# Fitting a minibinder to the side of a helical bundle

The target, a bacterial four-helix bundle protein, poses a problem of mixed chemistry. Its site combines aliphatic and aromatic side chains with exposed backbone and a positively charged edge. A binder must cover the oily surface without stranding polar groups away from water.

Target sequence: MHVNKLEDLIVWQEAKKLLIDVYSLTKKFPADEKYNLVKHIKECARNIPGNIAEGFGRFHYQDSARFYRIARGSLNELKSDIYCSLDLSYIDKADFENISKQVEYVGKLLNGTVRSLNKFNTNH

Starting minibinder, 71 residues: MLTREDQMKLQLFMLIVLKSGVLTEDQLVKVTDSPEGRKAIKDFVKEIKDEDKFEEKAKNLGKKLKKRFGL

Modelled complex:
Amino acid sequence: MHVNKLEDLIVWQEAKKLLIDVYSLTKKFPADEKYNLVKHIKECARNIPGNIAEGFGRFHYQDSARFYRIARGSLNELKSDIYCSLDLSYIDKADFENISKQVEYVGKLLNGTVRSLNKFNTNH
Amino acid sequence: MLTREDQMKLQLFMLIVLKSGVLTEDQLVKVTDSPEGRKAIKDFVKEIKDEDKFEEKAKNLGKKLKKRFGL
Repeated sequence: MHVNKLEDLIVWQEAKKLLIDVYSLTKKFPADEKYNLVKHIKECARNIPGNIAEGFGRFHYQDSARFYRIARGSLNELKSDIYCSLDLSYIDKADFENISKQVEYVGKLLNGTVRSLNKFNTNH
Repeated sequence: MLTREDQMKLQLFMLIVLKSGVLTEDQLVKVTDSPEGRKAIKDFVKEIKDEDKFEEKAKNLGKKLKKRFGL
């Protein structure tokens, strides 16, 4: 593992996997959602690894934590959209559970990192 | 003071110990809430030279801290 490379960052790799699965999933959605729900889902899915990458590249870990919180916000928006997609019958329960597990896993990694980074900020 | 590289290694340490399950979220927070825990992690990221063994050594430090803090 090369500690200075974004591609070696496990949480970023998991966020990219989530993005790929979400993009594939939206192919089932009705065409009239292309510029509505599908667009929003894809934007949320892209913002998660994008903000992880932004936080990883920051010089100060205070700034890193801020971007990780933004990524977590996009995770929550994606989670809401996936619940709605299930309720609208655009996806089945297996798809919902697969995406939800990935959302929870990425969220767990980000939350633990943000909380721990905050401890270093208060003691320097 | 931590360099940019050291700050990136700090973030990688936290992600590795969480991903591997060596420490839970609450356990990592408890360790980093301690000046002793923070110093151990800072010293590790400043002194580690072999990037190919970073993950292995990060897990080992996480296990050591878990025992030291009675977790």

All structures and outcomes here are predictions from a structural model, plausible but untested by experiment. Each design is compared with its parent, the best design up to that point.

## The central helix and its flanks

Binder L18, on helix 1, rests against target L109 and G112. Changing it to serine, L18S, is expected to hurt, so leucine stays. The variant cannot be placed reliably on the target, but a small polar side chain probably leaves this nonpolar patch poorly covered.

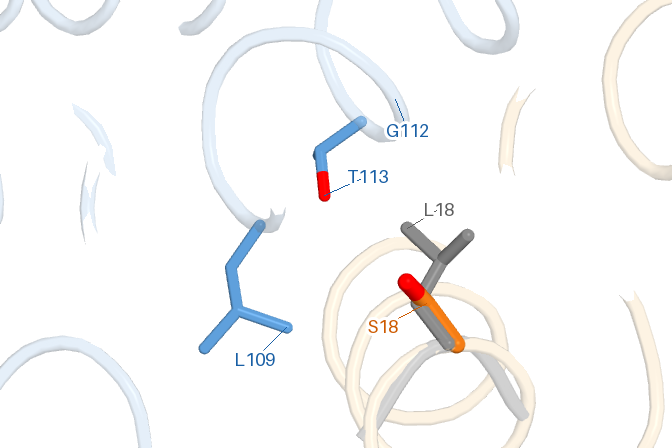
L18S, overlaid on the parent's pose near target L109, G112 and T113, with the old side chain gray, the new one orange and target residues blue. Each close-up shows one of several predicted models, with close polar atoms joined by dashes; only those that persist from model to model count as bonds in the text.

T32S removes a methyl group from binder helix 2, where threonine touches target S116, K119 and F120. The change is computed to be favorable and enters the parent. Serine touches the same residues, so the contacts do not explain the gain.

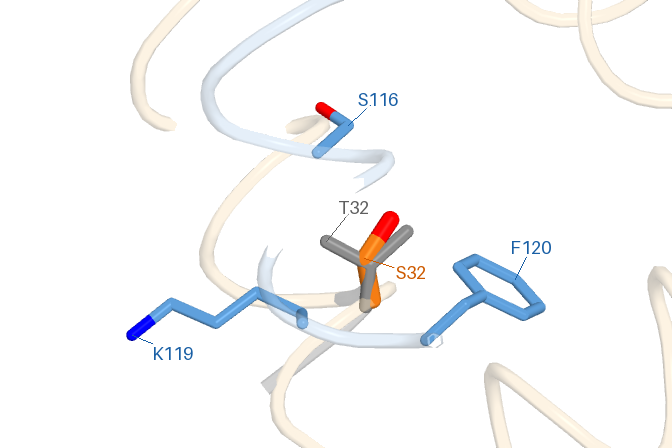
T32S beside target S116, K119 and F120.

Back on helix 1, M8Q replaces a methionine lying against target N4 and F56. This is expected to help, and it is kept. Glutamine stays against F56 and hydrogen bonds to its backbone, while binder L12 also reaches that residue. The amide likely satisfies a backbone group that methionine could only cover.

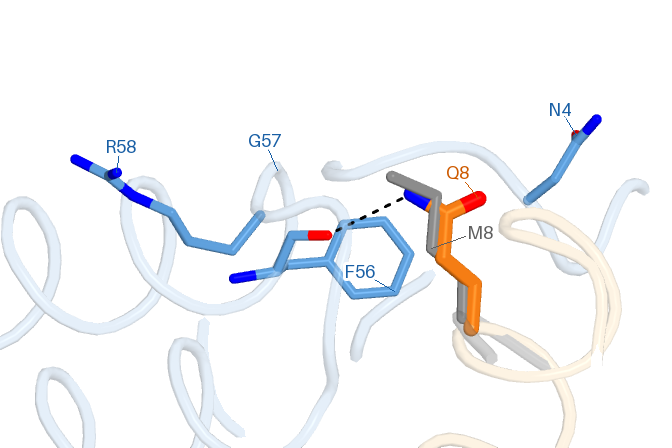
M8Q with target N4, F56, G57 and R58.

K19A shortens a binder lysine that leans on target I10. The computed effect is favorable, and alanine carries forward. It still touches I10, which suggests that a methyl group is enough here and spares the cost of holding a flexible, charged chain beside a hydrophobic one.

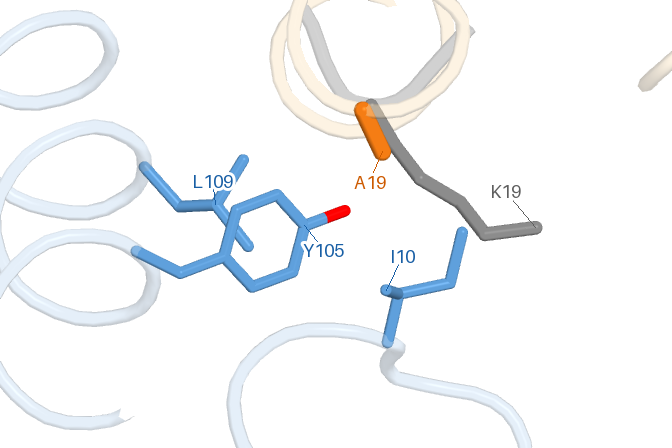
K19A near target I10, Y105 and L109.

## Along the target's C-terminal helix

Binder E25 lies over target G112, hydrogen bonds to N111 and forms a salt bridge with R115. E25Y is expected to hurt greatly and is dropped. No dependable pose emerges, though a bulky ring may be hard to accommodate so close to the target helix.

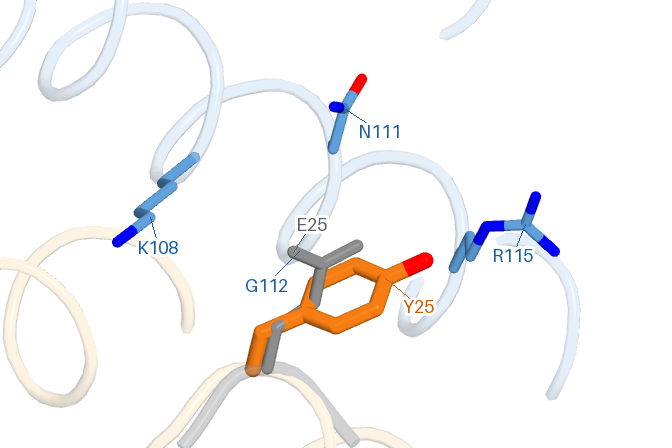
E25Y with target K108, N111, G112 and R115.

K42R exchanges one positive side chain for another on binder helix 3, against target F120. The result is computed to be neutral, and lysine remains. Arginine makes the same contact, so either long chain apparently serves beside the ring.

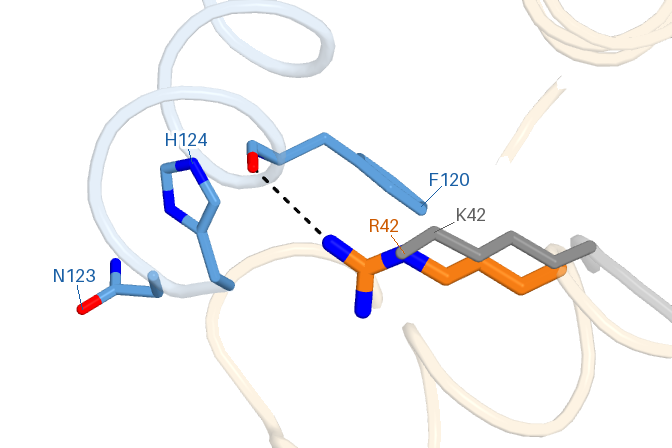
K42R near target F120, N123 and H124.

E25K reverses the charge of the binder glutamate that meets target N111, G112 and R115. This is computed to be strongly unfavorable, and the parent stands. Lysine keeps only the G112 contact, and binder R38 loses touch with target N123. Repulsion from R115 is a likely contributor.

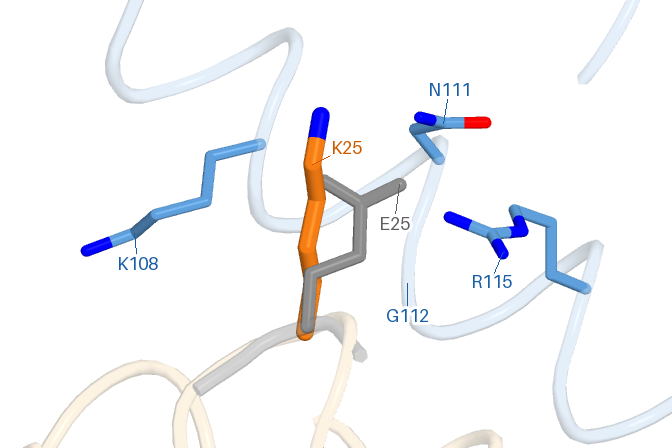
E25K among target K108, N111, G112 and R115.

## The hydrophobic center and the target's N-terminus

The next design combines L12I, M14S, R38P and E51M. In the parent, binder L12 touches target V3, and M14 spans target T113, S116, L117 and F120. Binder R38 contacts target F120 and hydrogen bonds to the N123 backbone, while E51 grazes the target's first residues. Together the changes are expected to hurt badly, and none is kept.

Binder S14 reaches only target T113, P38 retains only F120, I12 skims L9, and M51 finds no lasting partner. Lost hydrophobic coverage and a proline within a helix are both plausible causes, but this design cannot separate them.

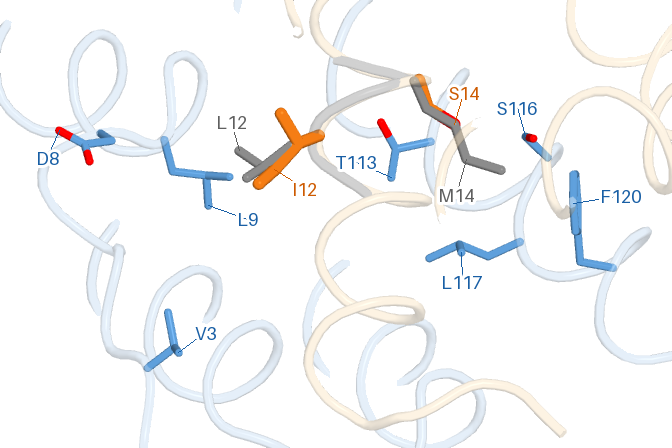
M14S and L12I with target V3, D8, L9, T113, S116, L117 and F120.

E5D and L15V each shorten a side chain on helix 1. Binder E5 has no steady partner, whereas L15 sits against target L9, V11 and L109. The pair is computed to be highly favorable, giving a new parent.

Binder D5 hydrogen bonds to target N4, and V15 trades target L109 for I10. Binder Q8 and L12 also gain contacts with target N4 and D8, respectively. The shorter chains may let the helix settle against the target's N-terminal segment, though neither change can be credited alone.

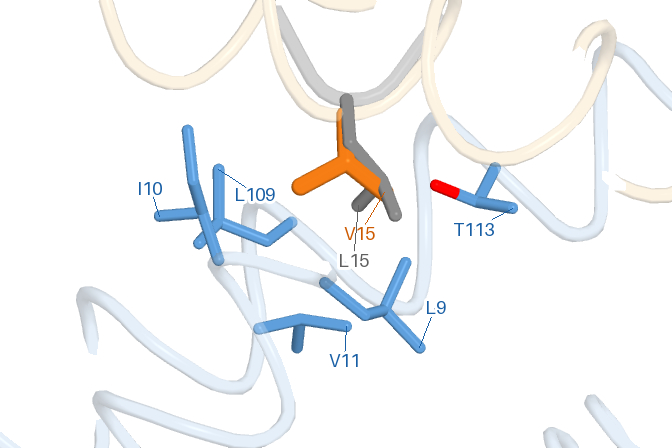
L15V with target L9, I10, V11, L109 and T113.

D5P, Q7F, K9R and L12I remodel the start of helix 1. Beforehand, binder D5 hydrogen bonds to target N4, and Q7 to the backbone of target Y61. Binder K9 touches target V3, and L12 meets target N4, D8, L9 and F56. The combination is expected to help, and all four changes carry forward.

Binder F7 nestles among target F59, H60, Y61, S64 and L117. Binder R9 hydrogen bonds to the backbone of target V3, I12 adds a contact with V3, and P5 rests on target N4. Binder K49 also pairs backbone to backbone with V3. These gains presumably outweigh the hydrogen bonds lost at binder positions 5, 7, 8 and 11. L12I has now appeared in both a favorable and an unfavorable group, and its own effect is unknown.

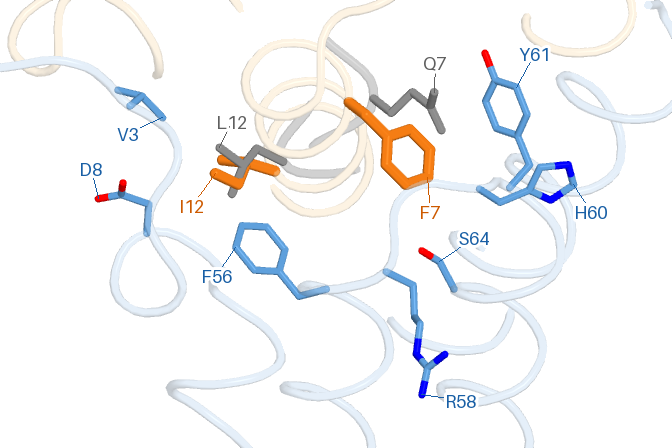
L12I and Q7F with target V3, D8, F56, R58, H60, Y61 and S64.

Another design brings together T3V, M14Y, S32Q and E51F. Binder T3 brushes target F59, and E51 pairs with the backbone of target M1. Binder M14 touches target S116, L117 and F120, and S32 touches S116, K119 and F120. The computed result is strongly unfavorable, so the set is discarded.

Binder Q32 gains a hydrogen bond to target S116, and F51 adds contacts with target V3 and D8. However, binder positions 14, 32 and 41 all lose target F120. Larger side chains may disrupt the packing around that ring, although no single change can be blamed.

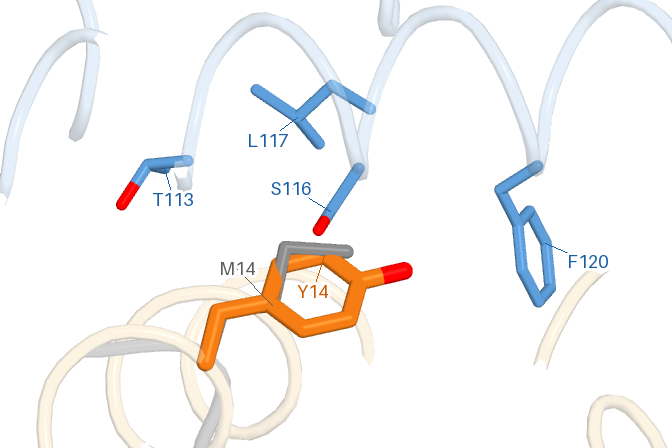
M14Y beside target T113, S116, L117 and F120.

## The charged rim and neighboring nonpolar patches

D26N removes the charge from a binder aspartate that forms a salt bridge with target R115. It is expected to make little difference, and aspartate stays. Asparagine hydrogen bonds to the same arginine, which seems an adequate substitute.

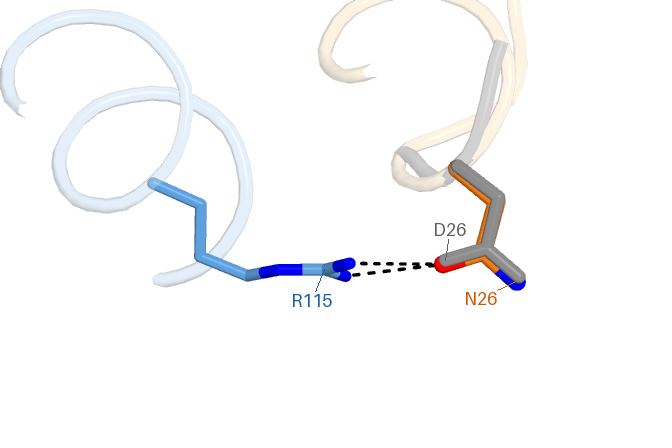
D26N next to target R115.

Binder L10 touches both Y61 and F120 of the target. Enlarging it with L10Y is computed to be unfavorable, so leucine is retained. Tyrosine keeps F120 but loses Y61, and binder M14 and I41 both separate from F120. The added ring probably crowds its neighbors out of position.

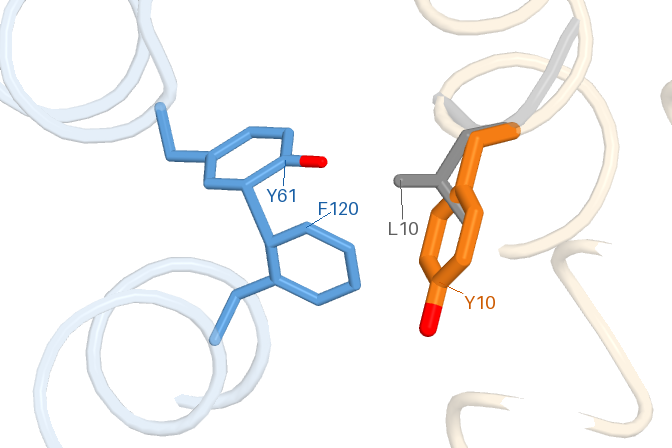
L10Y with target Y61 and F120.

I16F, A19L, V29Q and R38F arrive together. In the parent, binder I16 grazes target I10 and A19 rests on it. Binder V29 touches target R115 and K119, and R38 touches target F120 and N123. This design is expected to hurt considerably and is set aside.

Binder F16 still only grazes I10, while L19 reaches target Y105, Q29 hydrogen bonds to R115, and F38 trades N123 for target H124. Meanwhile, binder D33 loses its salt bridge to K119, and K42 leaves F120. Those losses may outweigh the new contacts, but the cause is not isolated.

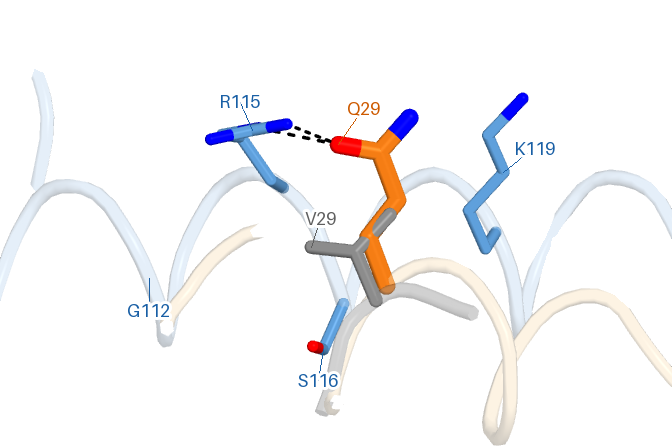
V29Q near target G112, R115, S116 and K119.

E25G removes the binder side chain that touches target N111 and G112 and pairs with R115. The computed outcome is about even, and glutamate remains. Glycine makes only glancing contact, while binder E51 takes over from R9 and K49 in hydrogen bonding to target V3. The salt bridge thus seems dispensable, at least in this parent. Tyrosine and lysine may have suffered more from the bulk or positive charge they introduced than from the missing acid.

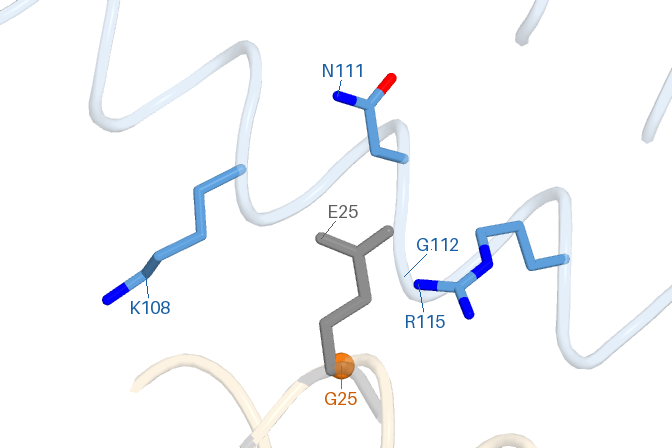
E25G with target K108, N111, G112 and R115.

I16K puts a charge where the binder's isoleucine only brushes target I10. No appreciable effect is expected, and the change is not adopted. Lysine lies against I10, and binder V15 reaches target T113. This position is probably exposed enough to leave the charged tip in water.

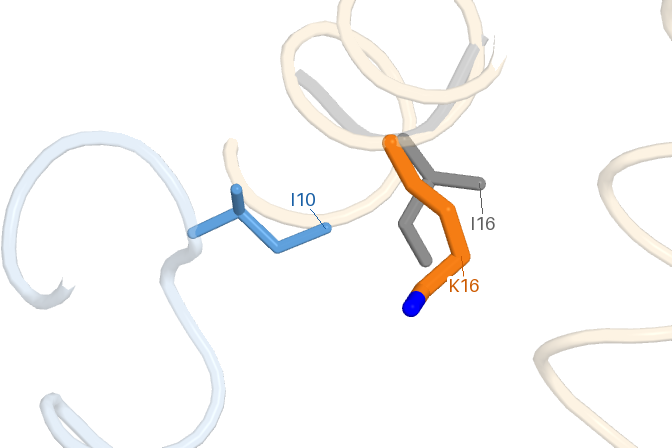
I16K beside target I10.

## The whole interface

The best design carries E5P (by way of aspartate), Q7F, M8Q, K9R, L12I, L15V, K19A and T32S. It is computed to be far more favorable than the start, and its interface is predicted with confidence.

Its sequence: MLTRPDFQRLQIFMVIVLASGVLTEDQLVKVSDSPEGRKAIKDFVKEIKDEDKFEEKAKNLGKKLKKRFGL

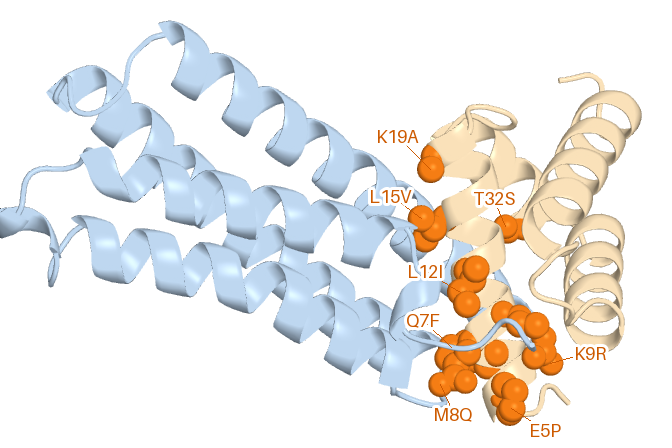
The final complex, with the target pale blue, the binder pale orange and side chains that differ from the start shown as orange spheres.

The predictions favor a binder whose first helix carries the interface with closely fitted nonpolar side chains. Binder L10 and M14 meet target F120, L18 covers target L109 and G112, and the smaller V15 and A19 sit against target I10. Binder Q8 is favored over methionine beside target F56. An aromatic F7 near target Y61 and P5, R9 and I12 along the target's N-terminus are supported as a group.

On helix 2, the predictions favor a small serine at position 32. They accept glutamate or glycine at 25, and aspartate or asparagine at 26, opposite target R115. They argue against tyrosine or lysine at 25, serine at 18, tyrosine at 10, and combinations that loosen the packing around target F120, even when these add contacts elsewhere.